Side chain swaps in a minibinder against a bacterial lipoprotein domain

The surface covered by this binder was mostly beta sheet, with exposed aromatic side chains, charged residues around them, and a strand whose backbone was open to hydrogen bonding. It belongs to an ABC-type transport auxiliary lipoprotein component domain-containing protein from Gammaproteobacteria. All structures and binding changes here were computed, not measured.

Target sequence: MKVAYLLLAVLLSGCASQTIEPSYYLLRSNEDLQSSELNPSKDFSMGNVVIASYMDQQGLLMETAEGKMRPARHNLWAEPVYEGVRNFLFVEIAQAKGEDLLPSRLSNSATVIDIRIDQLHGTRDGEAQLVAYWWLRRNGEVLSFYRFAESQALHAEGYAALVAAEETLLTQLAKKIAASLVDTDT

Starting binder, 90 residues: DDDDELVFNADGLKSFLKFIFDYDDDDDIEYKVKKYNKPLSLDELVDAINDFFKDMMGYKLSKEQVENIVRQYSEFLEVDESFKRIKLRR

Computed backbone of the complex, before any changes:
Amino acid sequence: MKVAYLLLAVLLSGCASQTIEPSYYLLRSNEDLQSSELNPSKDFSMGNVVIASYMDQQGLLMETAEGKMRPARHNLWAEPVYEGVRNFLFVEIAQAKGEDLLPSRLSNSATVIDIRIDQLHGTRDGEAQLVAYWWLRRNGEVLSFYRFAESQALHAEGYAALVAAEETLLTQLAKKIAASLVDTDT
Amino acid sequence: DDDDELVFNADGLKSFLKFIFDYDDDDDIEYKVKKYNKPLSLDELVDAINDFFKDMMGYKLSKEQVENIVRQYSEFLEVDESFKRIKLRR
């Protein structure tokens, strides 16, 4: 009897004032990337990374209707999206290339990678979508221009699955960028 | 320092122009970049290039620079005498 009342009181207290706390997400590289043993590059530098202005906000983005984007109210990036994307790609390109990229201040004779991200969001069809462009510069000249436009199915419902699919897409982008660097070496 | 020019080599320009003139591509993914299904004037081409790169690099090409590029790369461009109709060579 008294144990039952105590249990009921605990249950009522737990249910009486639930508030929705935000969940915060990072773009997280493979856990091995924190301890990279890559040699410094002599030839490649990451230049500018630009995201579309509508992406420059905290809410994870979902397409809700044809051409309509809605930021999530309670599922947020833990850091500015351009920083997360830049840092993720910096690490993932280096991993895929097998070399650390040069700091931008040392890029005078290097091939510089510029990246434009136009879309990184969930779709109505239960996918993540990434649309990006990159080009390679050397001695102030654009040598090549590339497009990436891919979708990745979510493994499950929810924003954690969205972030995981976006990480997969960004890793695929990084691998394509790294492959394009081999072509300019010759 | 007022050197804010963007320069292309032939392969770089060709790659970019192939993308913006690929209007009938059957790719299902929407793009924010305007594509073209018709020849462009020199002014329209200047605008297309500069609109794409302006926010990224802080550079822009002058009309004279684009004209010089178009003249230099006639092997993959069709251009009329008045620079009113510029397109990829078939």

At the start, the binder's V7, N9 and G12 made backbone hydrogen bonds to the target's V142 and L143. Its first helix lay over target F145, while binder F52, F53 and M56 gathered around target W135. Each trial modified the best design so far, the incumbent, and swap positions always refer to the binder.

Trial 1 swapped F to M at position 19, I to Q at position 29 and F to Y at position 53. Following these swaps, the binder was predicted to bind much more weakly. F19 had rested on target Y133, F145 and R147, I29 on Q129, A149 and E150, and F53 on W135. The variant could not be placed reliably on the target. Adding polar groups at two packing positions may have hurt, but no single swap could be blamed.

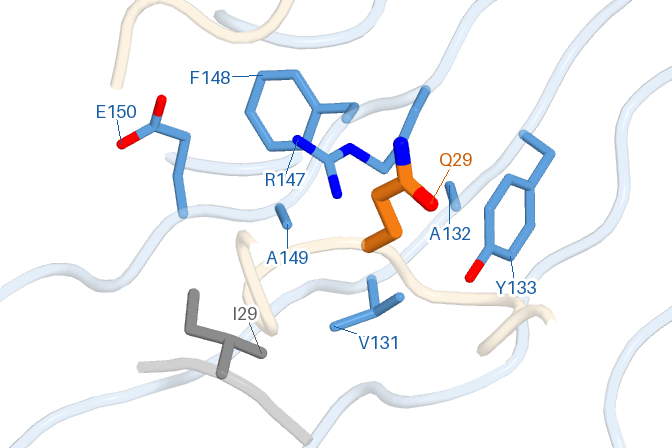
I to Q at position 29, laid onto the earlier pose near target R147, A149 and E150, with the old side chain gray, the new one orange and target residues blue. The close-ups each come from a single predicted structure, whose polar contacts are dashed; only those that persist from model to model count as bonds in the text.

Trial 2 swapped V to L at position 7, F to L at position 52 and M to R at position 56. One would expect this variant to bind far more weakly than the incumbent. Its position on the target was uncertain. V7 had touched target E141, F52 had covered R116, Y133, W135 and F145, and M56 had reached V50 and W135. Leucine lacks a flat ring, and arginine may have brought an unwelcome charge close to target R116.

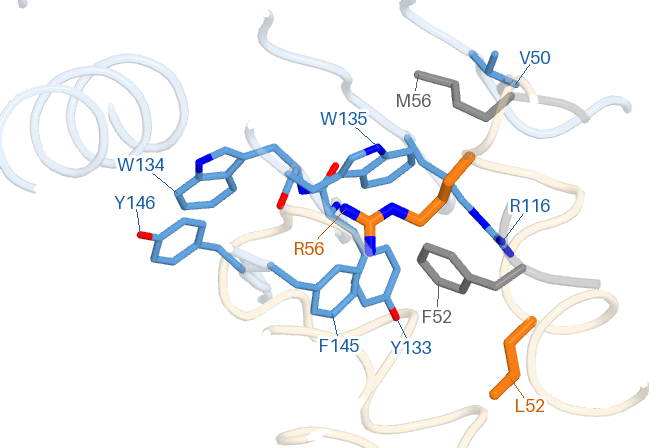
M to R at position 56 and F to L at position 52, overlaid on the earlier pose near target V50, R116 and W135.

Trial 3 swapped F to Y at positions 16 and 53. According to the structural model, this greatly decreased binding. The original rings had sat against target F145 and W135 respectively, and no dependable pose emerged without them. Tyrosine adds only a hydroxyl, so at least one site probably lacked room or a hydrogen bonding partner for it.

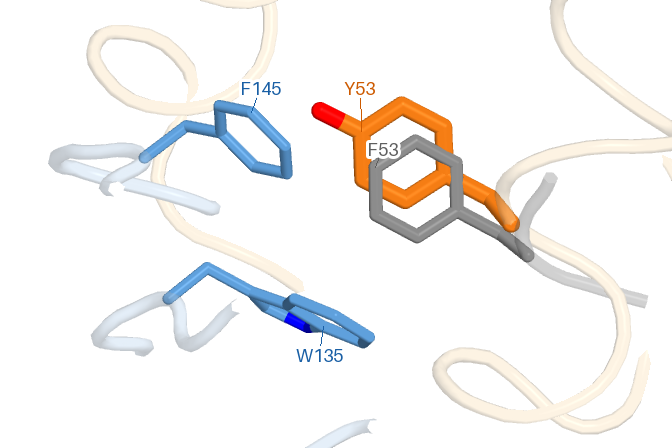
F to Y at position 53, overlaid on the earlier pose beside target W135 and F145.

Trial 4 swapped D to Y at position 3, F to V at position 19 and M to F at position 56. Together they appeared to improve predicted binding. D3, in the N-terminal loop, had made no lasting contact, whereas Y3 hydrogen bonded to target D114 and W135 and leaned on D114 and R137. Tyrosine plausibly suited this mixed polar and aromatic spot. V19 kept the partners of F19. F56 gave up a backbone hydrogen bond to target N48 and contact with I115, but reached R116. Elsewhere, binder S15 and F53 gained contacts with target F145, while binder L6 and Y31 each lost an interaction. The credit could not yet be divided, and all three swaps were carried forward.

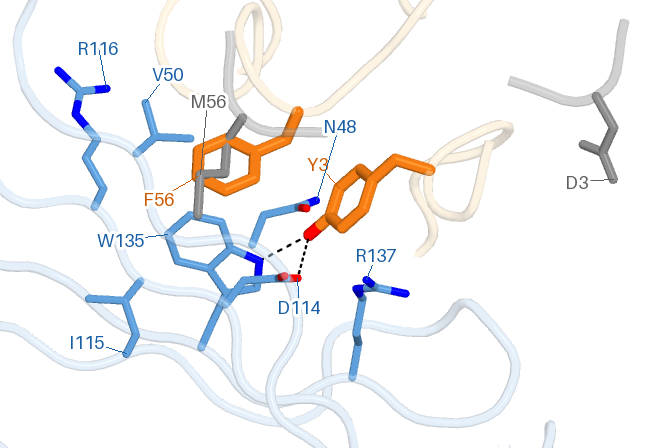
M to F at position 56 and D to Y at position 3, with target V50, D114, R116, W135 and R137.

Trial 5 swapped F back to M at position 56. This variant was a weaker binder than the incumbent in the prediction, and was dropped. Methionine still touched target N48, V50, D114 and W135, but not R116. This isolated a benefit of phenylalanine, probably because its broad, rigid ring spanned the patch better than a flexible chain.

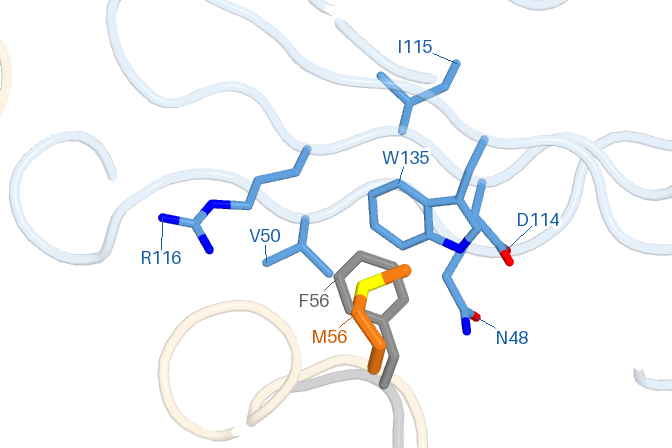
F to M at position 56, with target N48, V50, D114, R116 and W135.

Trial 6 swapped V to T at position 7. Following this swap, modelled binding was stronger. Like valine, threonine lay against target E141 and made a backbone hydrogen bond to V142, but it added another to G140. Binder I29 meanwhile lost touch with target Q129. Since the new bond joined backbone to backbone, the side chain presumably helped indirectly, keeping a branched shape that favors an extended chain while better suiting polar surroundings. T7 joined the incumbent.

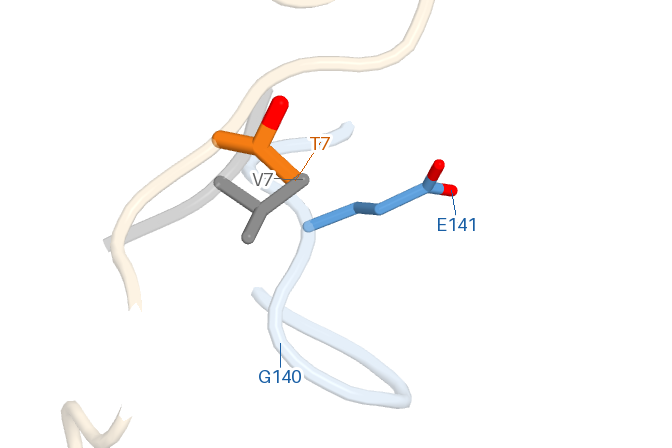
V to T at position 7, beside target G140 and E141.

Trial 7 swapped F to W at position 16 and F to M at position 53. One would expect much looser binding than the incumbent's. Both phenylalanines had pressed on target F145, with F53 also on W135, and the variant had no trustworthy pose. Tryptophan may have been too bulky, or methionine a poor substitute for a ring.

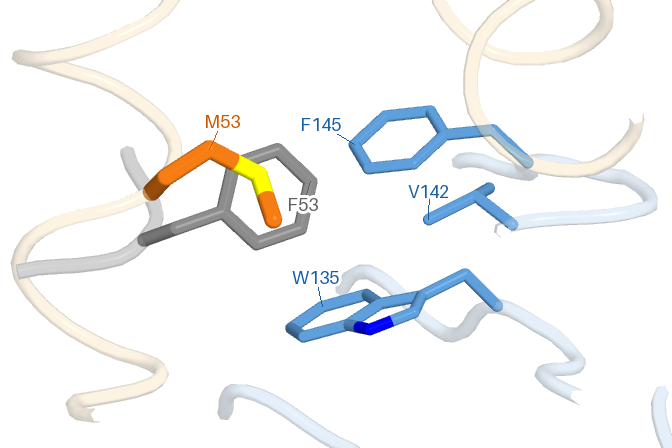
F to M at position 53, overlaid on the earlier pose near target W135, V142 and F145.

Trial 8 swapped F to M at position 8 and F to P at position 52. The model indicated a large decrease in binding and gave no clear placement. F8 had rested on target V142, and F52 had combined broad aromatic packing with a backbone hydrogen bond to target R116. Proline was the likelier problem, since it removed that aromatic surface and tends to distort helices, though it was not tested alone.

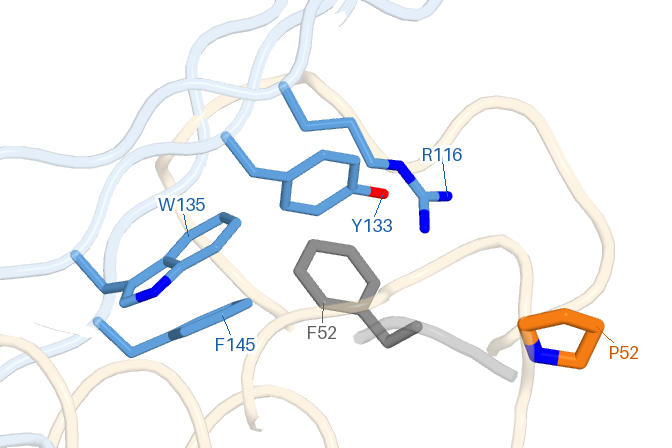
F to P at position 52, overlaid on the earlier pose among target R116, Y133, W135 and F145.

Trial 9 swapped Y to W at position 3 and D to I at position 25. The pair appeared to impair predicted binding severely, leaving the pose unresolved. In the incumbent, Y3 hydrogen bonded to target D114, W135 and R137, while D25 had no regular partner on the target. Tryptophan lacks the hydroxyl, and isoleucine might have disturbed an acidic binder loop. Still, the start had managed without Y3, so lost contacts did not fully explain the collapse.

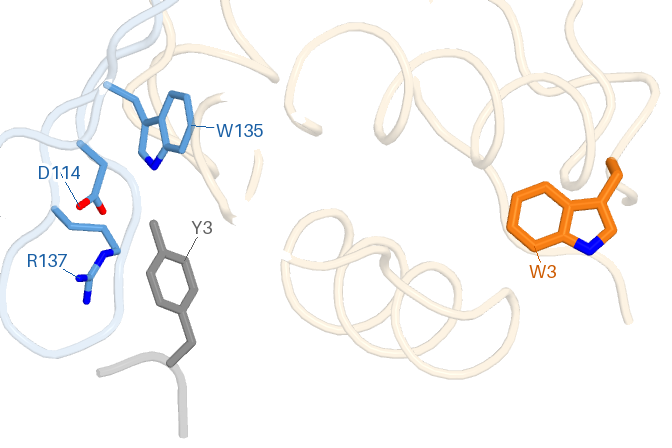
Y to W at position 3, overlaid on the earlier pose near target D114, W135 and R137.

Trial 10 swapped T to A at position 7. The alanine variant was computed to be a weaker binder than the incumbent. It kept the backbone hydrogen bond to target V142 but lost the one to G140, along with the packing on E141. Threonine had now outperformed both valine and alanine, suggesting that its shape and its polarity both mattered.

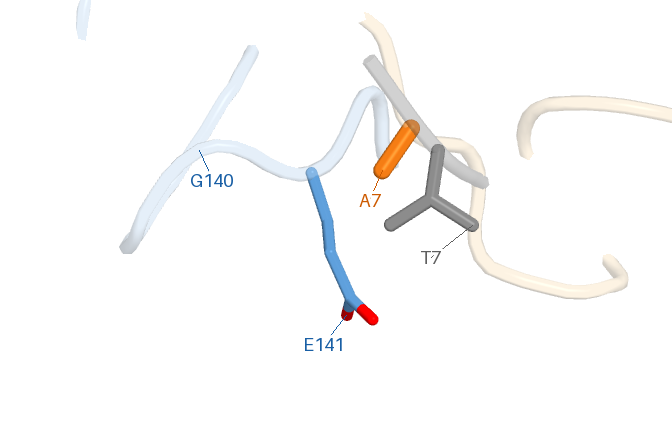
T to A at position 7, beside target G140 and E141.

Trial 11 swapped N to T at position 9, F to A at position 52 and F to V at position 56. Following these swaps, predicted binding was far weaker. T9 preserved the backbone pairing with target V142 and even picked up E141, which binder T7 lost. A52 kept its backbone hydrogen bond to target R116 but none of the ring's packing, and V56 no longer reached N48 or R116. The extra contact at position 9 seemingly could not offset so much lost aromatic surface.

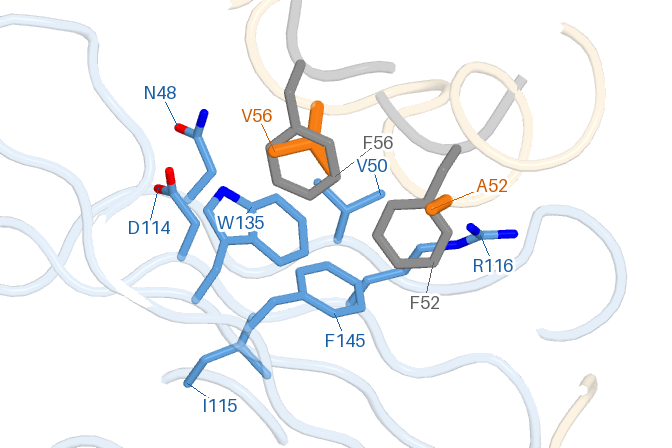
F to V at position 56 and F to A at position 52, with target V50, R116, W135 and F145.

Trial 12 swapped S to W at position 15 and F to L at position 52. One would expect this variant to bind much less tightly than the incumbent. It found no convincing pose. The small S15 had sat against target F145 and hydrogen bonded to its backbone, an arrangement tryptophan would probably crowd. Leucine again removed the ring lying on target Y133 and W135, so either swap could have been responsible.

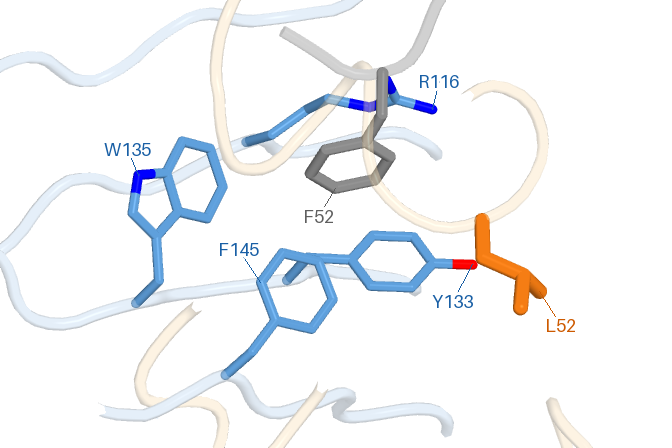
F to L at position 52, overlaid on the earlier pose among target R116, Y133, W135 and F145.

Trial 13 swapped Y to D at position 3, T to K at position 7 and G to I at position 12. According to the model, binding decreased sharply. D3 held no consistent contact, and K7 engaged only target G140. I12 touched target V142 but lost glycine's backbone hydrogen bond to L143, and binder F8 and N9 lost their contacts too. Gains elsewhere, including a salt bridge from binder D4 to target R137, did not compensate. A side chain at position 12 may have pried the backbones apart.

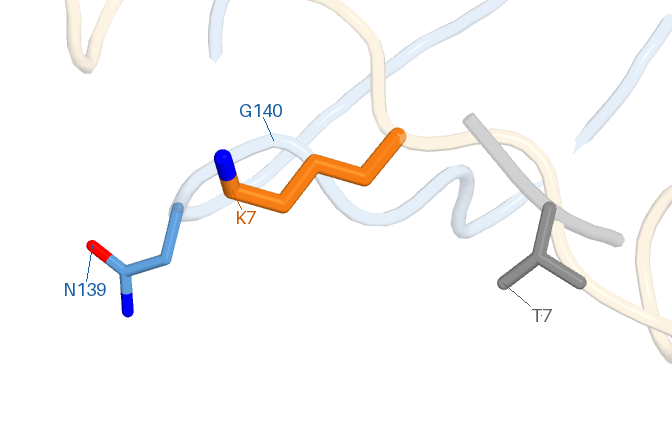
T to K at position 7 near target N139 and G140, with the old binder laid onto the new pose.

Trial 14 swapped L to V at position 6, N to D at position 9 and F to Y at position 16. These appeared to weaken modelled binding greatly, and no reliable complex was obtained. L6 had only grazed target G140 and V142, whereas N9 had paired with V142 and rested on L143. Aspartate might have been repelled by target E141, and tyrosine again added a hydroxyl near target F145.

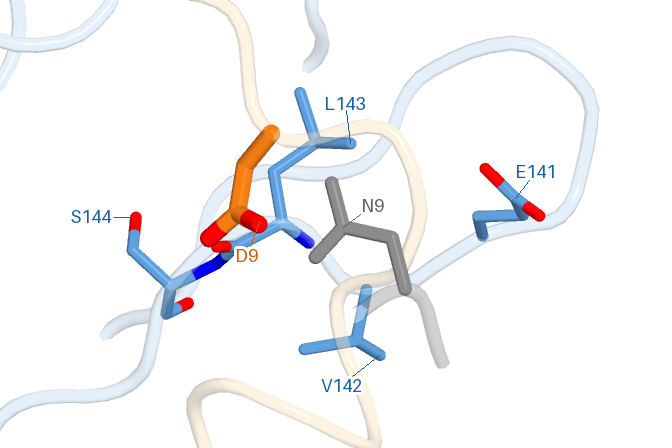
N to D at position 9, overlaid on the earlier pose near target E141, V142 and L143.

Trial 15 swapped D to Y at position 11 and V to T at position 46. The variant was a stronger predicted binder than the incumbent. D11, in the first helix, had scarcely reached target L143, while Y11 lay against S144. Position 46, in the second helix, made no sustained target contact with either residue. The ring's added surface was the more obvious explanation, although neither swap was isolated. Both were kept.

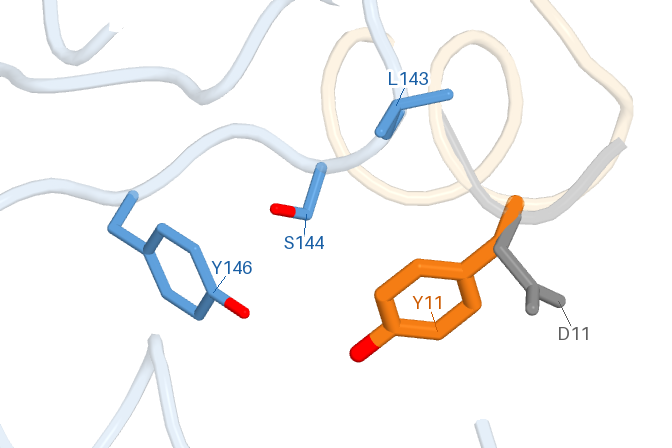
D to Y at position 11, with target L143, S144 and Y146.

Trial 16 swapped F to V at position 16, F to L at position 53 and M to F at position 57. Following these swaps, the binder was expected to bind far more weakly. V16 still touched target F145, but L53 lost both W135 and F145. F57 reached those residues and V142, where M57 had made no steady contact. The pose shifted, and binder Y3 gained contacts with target N48 and W135 but stopped packing on R137, while binder T7 and Y11 came off E141 and S144. The new ring apparently could not replace F53 without disturbing the rest.

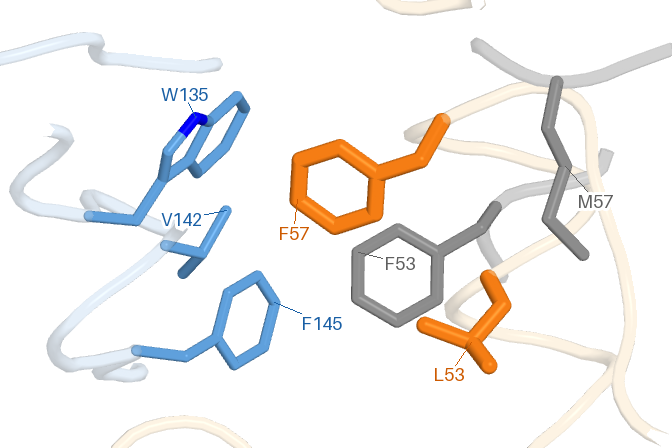
M to F at position 57 and F to L at position 53 near target W135, V142 and F145, with the old binder laid onto the new pose.

The best design overall came from trial 15, carrying Y3, T7, Y11, V19, T46 and F56. It was predicted to bind far better than the start, with a confidently modelled interface.

Final binder: DDYDELTFNAYGLKSFLKVIFDYDDDDDIEYKVKKYNKPLSLDELTDAINDFFKDFMGYKLSKEQVENIVRQYSEFLEVDESFKRIKLRR

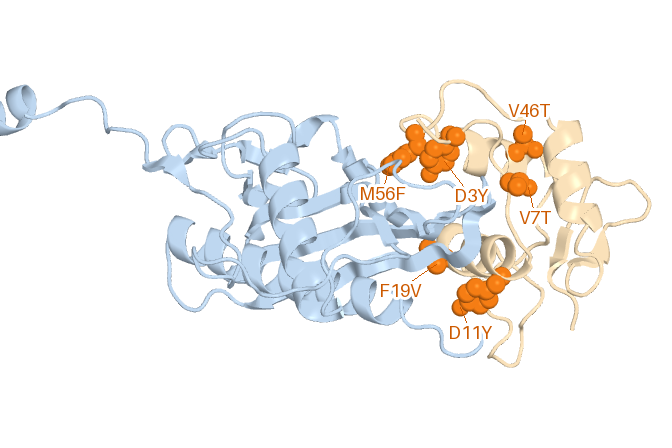
The final complex, with the target pale blue, the binder pale orange and side chains that differ from the start as orange spheres.

For this target, the predictions favored aromatic packing alongside backbone pairing. Binder F16, F52, F53 and F56 covered the patch around target R116, Y133, W135 and F145. Phenylalanine beat methionine directly at position 56, and every variant altering 16, 52 or 53 fared far worse, though always with multiple swaps. Binder T7, N9 and G12 paired with target G140, V142 and L143, with the clearest evidence for threonine at 7. The favored design also had a small polar residue at 15, a compact hydrophobic one at 19, and tyrosines at 3 and 11, none proven individually. The predictions argued against shrinking the central rings or adding hydroxyls or bulk to them, crowding positions 12 and 15, and putting charges at 7, 9 or 56.